# Designing a minibinder against a Fagaceae B3 domain-containing protein

The surface this binder covers on its target, a B3 domain-containing protein from Fagaceae, runs from an exposed strand edge and the neighboring sheet face to a helix flanked by basic residues. The 88-residue minibinder lays a strand along that edge, rests its first helix near the sheet, and brings its second and third helices against the helical side. Every structure and outcome here is computed, and none comes from a binding experiment.

Target sequence: MFKFTRVEVEHIFQNLDAEKVQKVKGGQDVRMKMVDFDTGTEHELLLRKVRHGDVYGFKLGWLTHFVVRRRLKVGEGIGLFVDQKSSKFYFSILSRAER

Starting binder: MAKKEAIKGGGFLAMRVREGPENPEDYVEEIEDDFEEARIFKREISKIKNPSPEARRESRREFRVLIEKILRLLVEFLRSVASSSSSQ

In silico complex, binder last:
Amino acid sequence: MFKFTRVEVEHIFQNLDAEKVQKVKGGQDVRMKMVDFDTGTEHELLLRKVRHGDVYGFKLGWLTHFVVRRRLKVGEGIGLFVDQKSSKFYFSILSRAER
Amino acid sequence: MAKKEAIKGGGFLAMRVREGPENPEDYVEEIEDDFEEARIFKREISKIKNPSPEARRESRREFRVLIEKILRLLVEFLRSVASSSSSQ
Repeated sequence: MFKFTRVEVEHIFQNLDAEKVQKVKGGQDVRMKMVDFDTGTEHELLLRKVRHGDVYGFKLGWLTHFVVRRRLKVGEGIGLFVDQKSSKFYFSILSRAER
Repeated sequence: MAKKEAIKGGGFLAMRVREGPENPEDYVEEIEDDFEEARIFKREISKIKNPSPEARRESRREFRVLIEKILRLLVEFLRSVASSSSSQ
């Protein structure tokens, strides 16, 4: 699971459809599409509220489609863009941990 | 790909890949989620007819990484429960 900071989630919610924002704030998992801009591939994952707080994140798809597939390591830089029209996320790796 | 700078402009969140759960309640949720991801992954790779040797090696690596993460989370969770049960 990838958890957002308060500032990050506020930015995301400002750029998502209000109905989707209300669903996820109410504790419903919202299926989202994320385009990997580096590979040109599209993947699905869930946007959700964490059970034990007002924290939100990506689940179910983040681990397999991004962490494992792209071999992400803690501390690596990533970019996330929310496209308002399509309600899609766009993903890119900005920096690698080594070499 | 020359567009990475444009992508980093005012519309992007620049973030870092973070560590997993920070509190005991989040361990259970992430473990359950990762088990479901592992089940889905195993089902999807079993549908592939006659995978190449490279594809088989990559699928085995990916599944190993999934299982190793789950095992690490389980150990960390059990340690957190044991610490909480110890009188302080």

Each candidate is made from the best design so far, the incumbent, and compared with it. All substitutions are in the binder.

## 1. Met1 to Asn, Glu32 to Gln

Changing Met1 to Asn and Glu32 to Gln leaves predicted binding about the same. Position 1 has no lasting contact in either form. Gln32 gives up a salt bridge to target Arg51, while binder Lys3 gains one to target Asp38, so the lost bridge seems either dispensable or compensated. The starting design remains the incumbent.

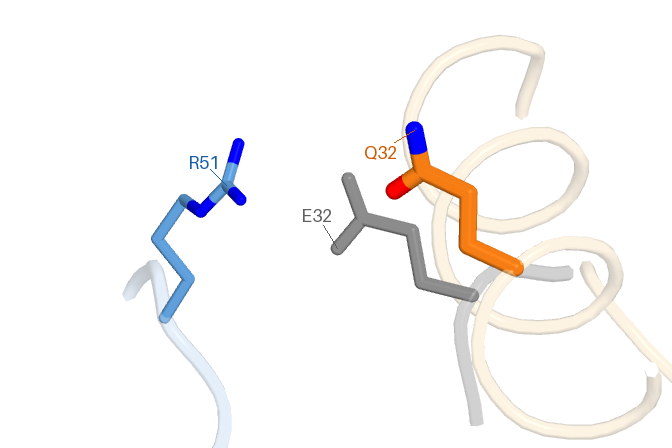
Glu32 to Gln beside target Arg51, with the old side chain in gray, the new one in orange and the target's residues in blue. These views use one predicted model apiece and draw its polar contacts as dashes; some don't hold up in repeat predictions, and the text doesn't count them.

## 2. Ile7 to Leu, Phe12 to Tyr, Glu32 to Leu, Glu37 to Pro

With Ile7 to Leu, Phe12 to Tyr, Glu32 to Leu and Glu37 to Pro, the candidate is far less likely to bind, by the model, and is dropped. It has no reliable placement, so only the old contacts offer clues. Binder Ile7 touches target Phe37, binder Phe12 lies on target Gly79 and Phe81, and binder Glu37 hydrogen-bonds to the backbone of target Leu60, Gly61 and Thr64. Proline cannot make those bonds and tends to disrupt helices, which makes it a plausible but unproven cause.

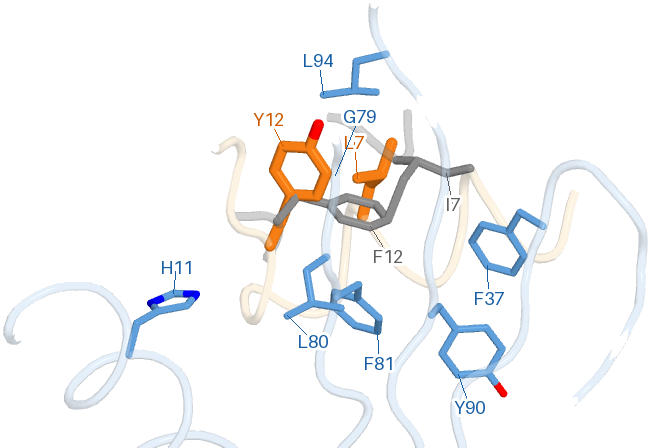
Phe12 to Tyr and Ile7 to Leu near target Phe37, Gly79, Phe81 and Leu94.

## 3. Met15 to Ile, Glu36 to Gln

Met15 to Ile with Glu36 to Gln is predicted to bind about as tightly as the incumbent, which stays. Ile15 keeps methionine's contacts with target Phe2, Phe4, Glu8, Ile78 and Leu80, including the backbone bond to Ile78. Gln36 still leans on target Leu60. Both sites appear to tolerate conservative changes, and the loss of binder Glu32's bridge to target Arg51 again carries no evident cost.

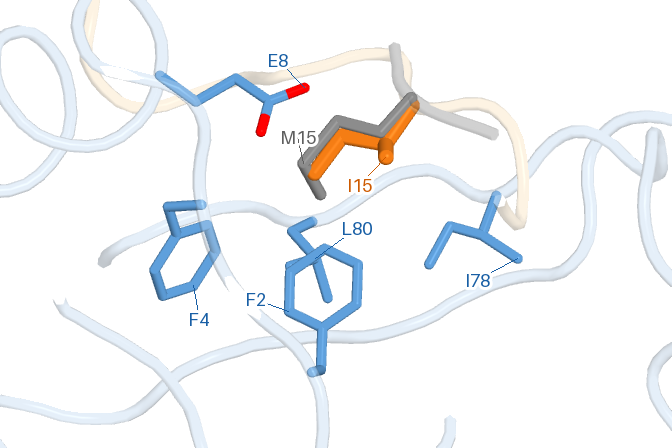
Met15 to Ile among target Phe2, Phe4, Glu8, Ile78 and Leu80.

## 4. Ala14 to Gln, Pro21 to Ser, Glu37 to Val, Glu62 to Arg

Together, Ala14 to Gln, Pro21 to Ser, Glu37 to Val and Glu62 to Arg are predicted to destabilize the complex severely, and none is kept. No dependable pose emerges. In the incumbent, Ala14 and Pro21 only graze the target, and Glu62 rests on target Val68. Glu37 has the most to lose, since valine cannot replace its side-chain hydrogen bonds, though the other substitutions may contribute.

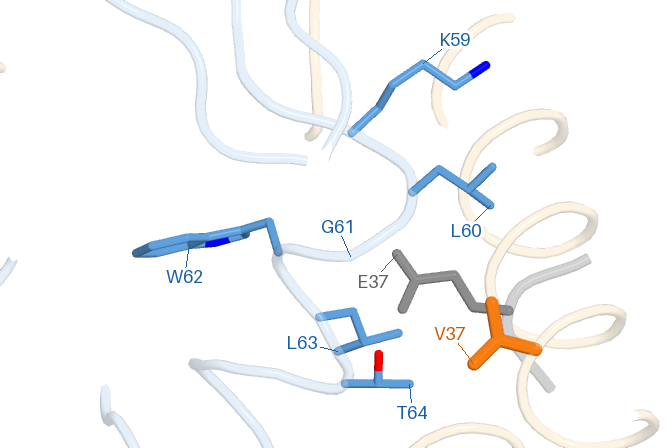
Glu37 to Val near target Leu60, Gly61, Leu63 and Thr64, with the variant laid onto the earlier design's pose.

## 5. Leu13 to Phe, Glu30 to Asp, Glu37 to Leu, Leu66 to Pro

Predicted binding is much weaker after Leu13 to Phe, Glu30 to Asp, Glu37 to Leu and Leu66 to Pro, so the incumbent holds. The model cannot place this candidate with confidence. Phe13 might crowd target Glu8, His11 and Ile12, and Pro66 could distort the third helix where leucine meets target Leu63, Thr64 and Val68. Every candidate lacking Glu37 has now fared badly, although always with other substitutions present.

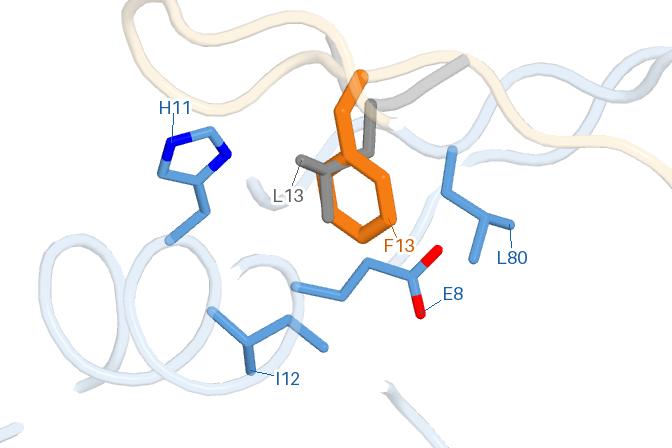
Leu13 to Phe beside target Glu8, His11, Ile12 and Leu80.

## 6. Ile7 to Phe, Gly10 to Leu, Phe12 to Trp, Val17 to Asn

The candidate carrying Ile7 to Phe, Gly10 to Leu, Phe12 to Trp and Val17 to Asn is predicted to bind more tightly and becomes the incumbent.

Trp12 keeps target Gly79 and Phe81 and extends to Phe37, Leu80, Tyr90, Phe91 and Ser92. Phe7 adds target Ser92 and Leu94, whereas Leu10 only brushes target Phe81. Asn17 preserves the backbone pairing with target Gly75 and Glu76, trading some packing for a hydrogen bond to the backbone of target Lys73. Broad aromatic rings suit a largely nonpolar sheet face, so better coverage is a reasonable explanation, but no substitution can be credited alone.

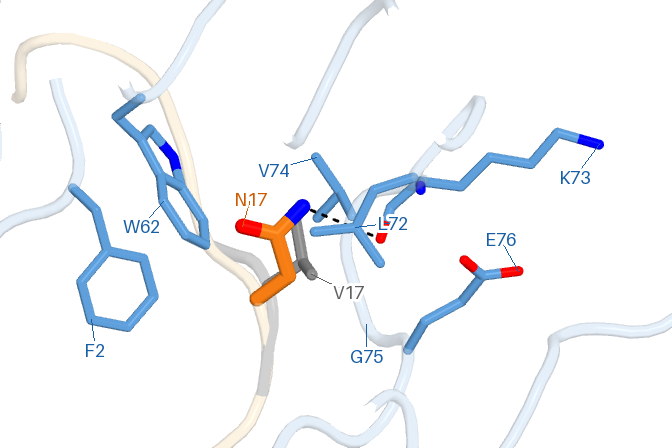
Val17 to Asn beside the target stretch from Leu72 to Glu76.

## 7. Phe7 to Glu, Glu25 to Asp, Glu58 to Ala, Glu62 to Arg

Phe7 to Glu, Glu25 to Asp, Glu58 to Ala and Glu62 to Arg weaken predicted binding and are discarded. Glu7 loses the ring's contacts with target Phe37, Ser92 and Leu94, and binder Lys3 loses its polar links to target Asp38, Ser92 and Ile93. Asp25 still meets target His52, Ala58 sheds only a faint contact with target Arg71, and Arg62 keeps target Val68 while bonding to the backbone of Thr64. The losses cluster on the first helix, suggesting that a charge at position 7 loosens it from the sheet.

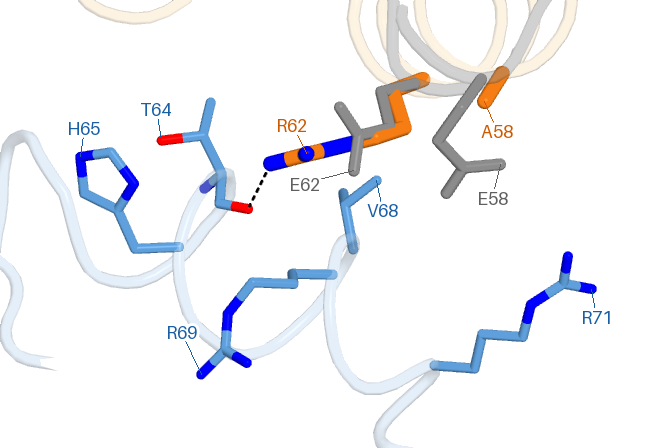
Glu62 to Arg and Glu58 to Ala facing target Thr64, Val68, Arg69 and Arg71.

## 8. Asp34 to Glu

On its own, Asp34 to Glu is predicted to destabilize the complex, so aspartate stays. Asp34 lightly touches target Leu63, whereas Glu34 meets target Leu60 and the binder shifts. New contacts form with target Met1 and Lys59, but binder Asn17, Glu19 and Glu25 lose packing against target Lys73, Val74 and His52, respectively. Because the charge is unchanged, the extra length probably disturbs the fit.

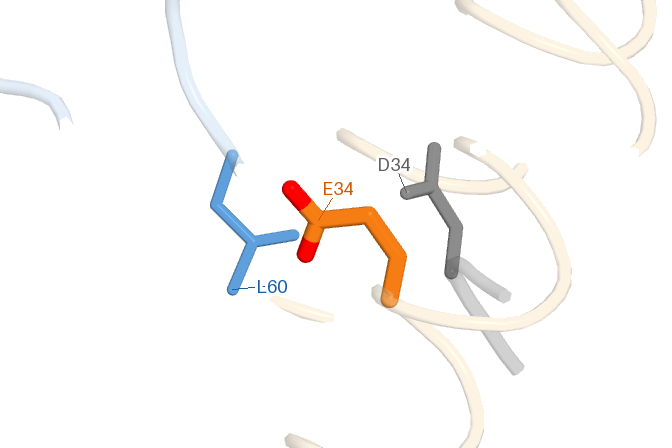
Asp34 to Glu beside target Leu60, with the old binder laid onto the new pose.

## 9. Glu29 to Asp

Shortening Glu29 to Asp makes no clear difference to predicted binding and is not carried forward. Asp29 retains the salt bridge to target Arg51 but loses the packing and backbone hydrogen bond there, and binder Glu32's bridge also disappears. The exact arrangement around this flexible arginine seems to matter little.

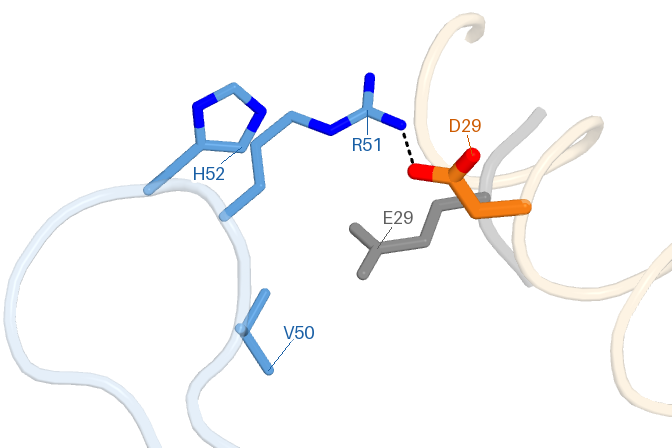
Glu29 to Asp near target Val50, Arg51 and His52.

## 10. Asn17 to Leu

With Asn17 to Leu, the binder is predicted to bind more weakly, and asparagine is retained. Leucine keeps the strand pairing and touches more of the target, adding Phe2, Trp62, Val74, Glu76 and Ile78. However, the hydrogen bond to the backbone of target Lys73 is gone, and the first helix loses contacts with target Phe37 and Leu94. Either loss may outweigh the added hydrophobic packing.

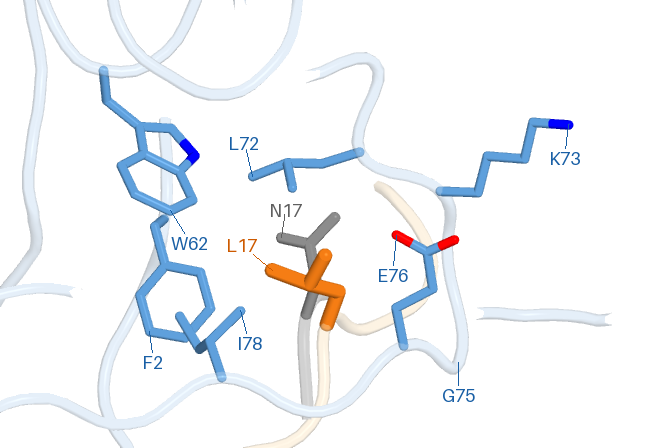
Asn17 to Leu among target Phe2, Trp62, Leu72, Lys73 and Ile78.

## 11. Phe7 to Leu, Asn17 to Val, Glu19 to Ala, Asp33 to Leu

By the model, Phe7 to Leu, Asn17 to Val, Glu19 to Ala and Asp33 to Leu make binding far less likely, leaving the incumbent in place. No trustworthy pose is available to explain this. Leu33 cannot reproduce aspartate's salt bridge to target Arg48, and the ring at position 7 and polar side chain at 17 are removed too. Val17 is compatible with a defined pose in the starting design, so it is unlikely to be the whole cause.

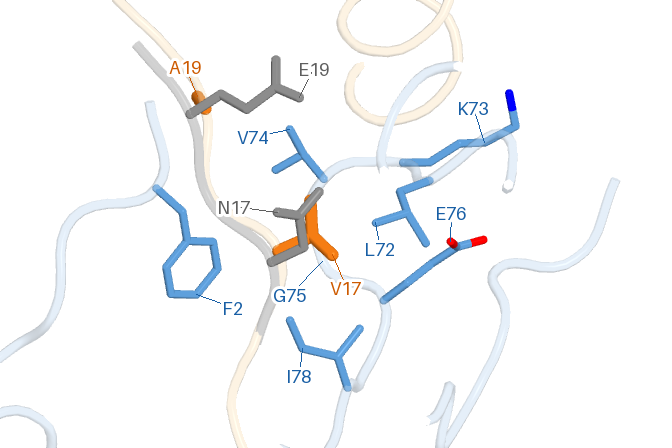
Asn17 to Val and Glu19 to Ala near target Leu72, Lys73 and Val74.

## 12. Arg18 to Glu, Glu19 to Phe

Predicted binding falls sharply with Arg18 to Glu and Glu19 to Phe, and both are rejected. Arg18 lies against target Phe2, bonds to the backbone of target Lys3 and pairs with target Glu8. In the shifted pose, Glu18 touches target Val74 instead, while Phe19 finds no stable partner. Repulsion from target Glu8 is a likely contributor, although the charge reversal is not tested alone.

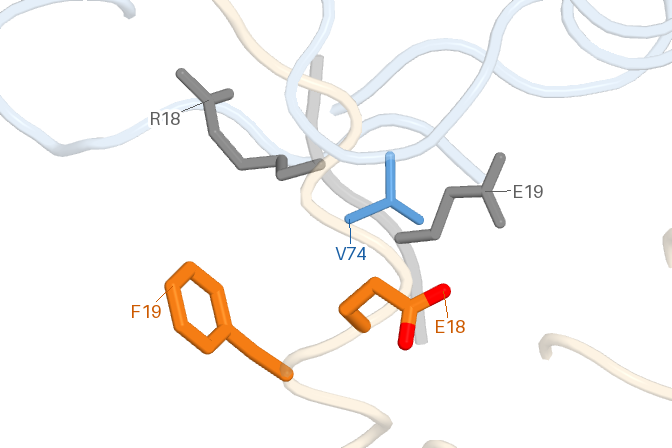
Arg18 to Glu and Glu19 to Phe near target Val74, with the old binder laid onto the new pose.

## 13. Asp26 to Glu

Lengthening Asp26 to Glu is predicted to stabilize the complex, giving a new incumbent. Both acids form a salt bridge with target Lys3, and binder Glu19 loses its contact with target Val74. Glutamate may reach the lysine more comfortably, but these contacts do not explain the gain.

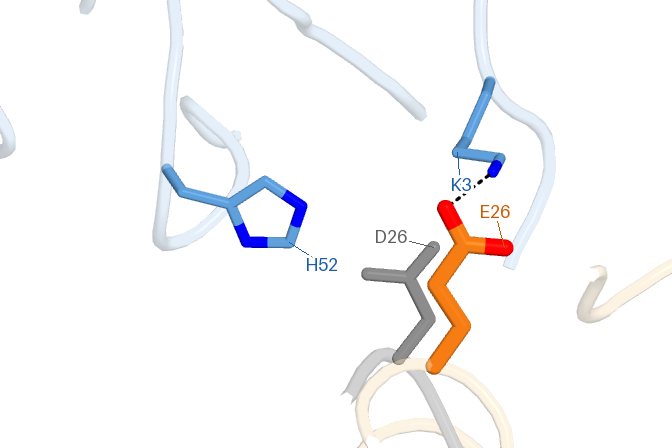
Asp26 to Glu beside target Lys3 and His52.

## 14. Ala14 to Val, Glu62 to Met

After Ala14 to Val and Glu62 to Met, predicted binding is stronger, and both join the incumbent. Val14 turns a glancing contact with target Leu94 into firmer packing, and its branched shape suits a strand. Met62 keeps target Val68 and adds Thr64 and Arg69, as a flexible nonpolar chain can along a helix surface. Either or both could account for the improvement.

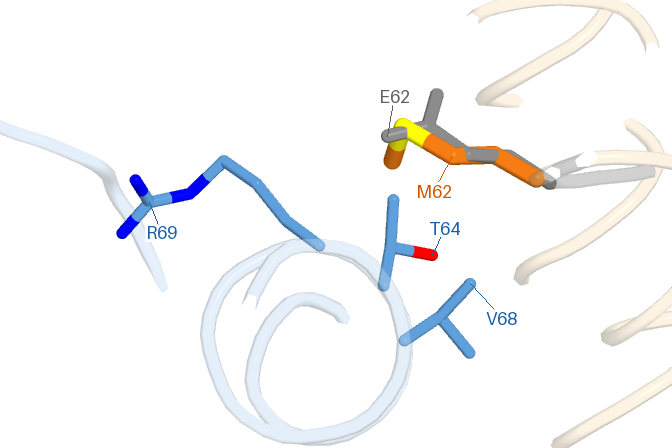
Glu62 to Met against target Thr64, Val68 and Arg69.

## 15. Glu30 to Lys, Asp34 to Lys, Phe41 to Met, Lys69 to Arg

Combining Glu30 to Lys, Asp34 to Lys, Phe41 to Met and Lys69 to Arg is predicted to destabilize the complex greatly, so nothing is adopted. The candidate's position on the target is uncertain. In the incumbent, Asp34 and Lys69 touch target Leu63, and Phe41 touches target Thr64. The charge reversals fall on a helix that faces target Arg48, Arg51 and Lys59, making repulsion a reasonable guess.

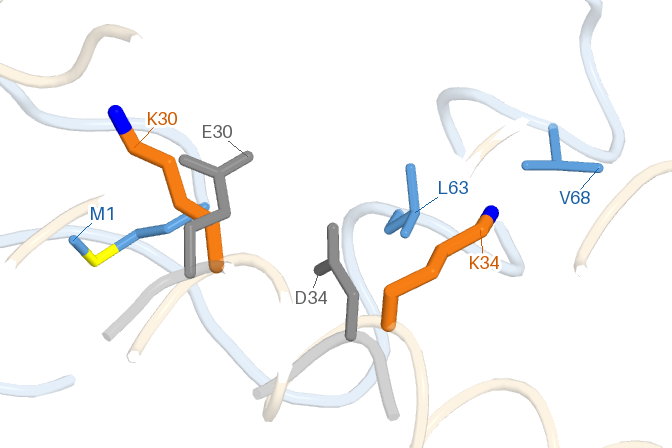
Glu30 to Lys and Asp34 to Lys with target Met1, Leu63 and Val68, the variant laid onto the earlier design's pose.

## 16. Trp12 to Leu, Leu13 to Phe, Arg16 to Phe, Arg61 to Met

Trp12 to Leu, Leu13 to Phe, Arg16 to Phe and Arg61 to Met yield a candidate predicted to bind much more weakly, and it is set aside. The binder strand appears to slip by one residue: Leu12 takes over position 13's backbone pairing with target Leu80, and Phe16 takes over position 17's with target Gly75 and Glu76. Tryptophan's broad sheet coverage vanishes, and Met61 lacks arginine's bond to the backbone of target Val68. The new side-chain pattern may favor a poorer strand alignment.

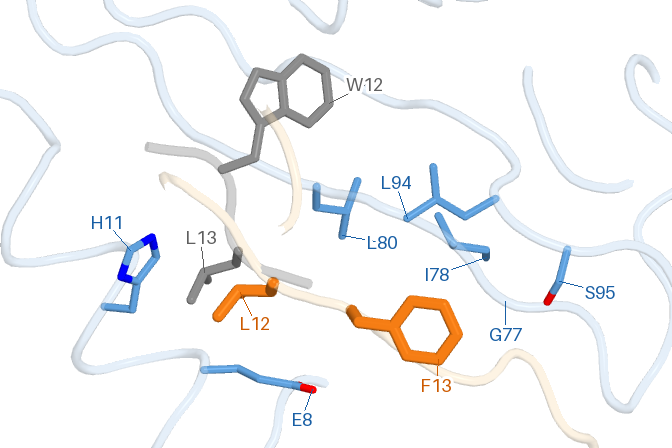
Trp12 to Leu and Leu13 to Phe near target Glu8, His11, Leu80 and Leu94, with the old binder laid onto the new pose.

## What this target wants from a binder

Candidate 14 is the best overall and is predicted to bind far more tightly than the start. It carries Phe7, Leu10, Trp12, Val14, Asn17, Glu26 and Met62.

Final binder: MAKKEAFKGLGWLVMRNREGPENPEEYVEEIEDDFEEARIFKREISKIKNPSPEARRESRRMFRVLIEKILRLLVEFLRSVASSSSSQ

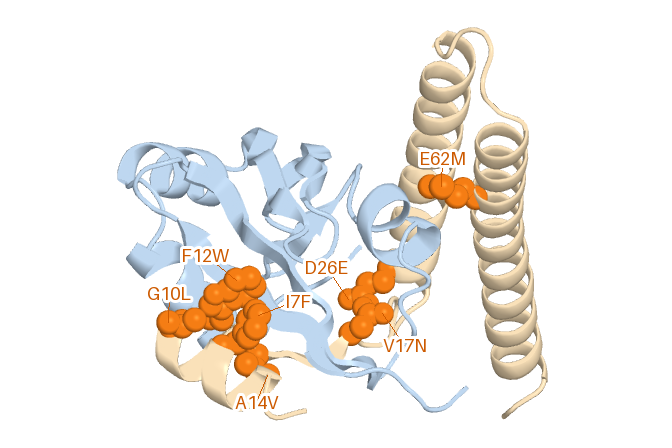
The final complex, with the target in pale blue, the binder in pale orange and side chains that differ from the start as orange spheres.

The predictions favor a binder strand whose positions 13, 15 and 17 pair with the target backbone between Gly75 and Leu80. The preferred side chains are leucine at 13, methionine or isoleucine at 15, and asparagine over leucine at 17, followed by Arg18 to meet target Glu8. On the sheet face, the better designs have aromatics at 7 and 12 and valine at 14, though these gains come from grouped substitutions.

On the helical side, the model favors an acidic second helix, with Glu26 near target Lys3, Asp33 near target Arg48 and Lys59, a short Asp34, and Glu37 bonding to the backbone around target Gly61 to Thr64. The third helix covers target Leu63 and Val68 with nonpolar Met62, Val65 and Leu66. Binder positions 29, 32 and 36 appear to accept conservative changes.

The predictions argue directly against glutamate at 34 and leucine at 17. With less certainty about individual causes, they also disfavor replacing Glu37, putting proline in the contacting helices, removing the aromatics at 7 and 12, and reversing charges at 18, 30 or 34.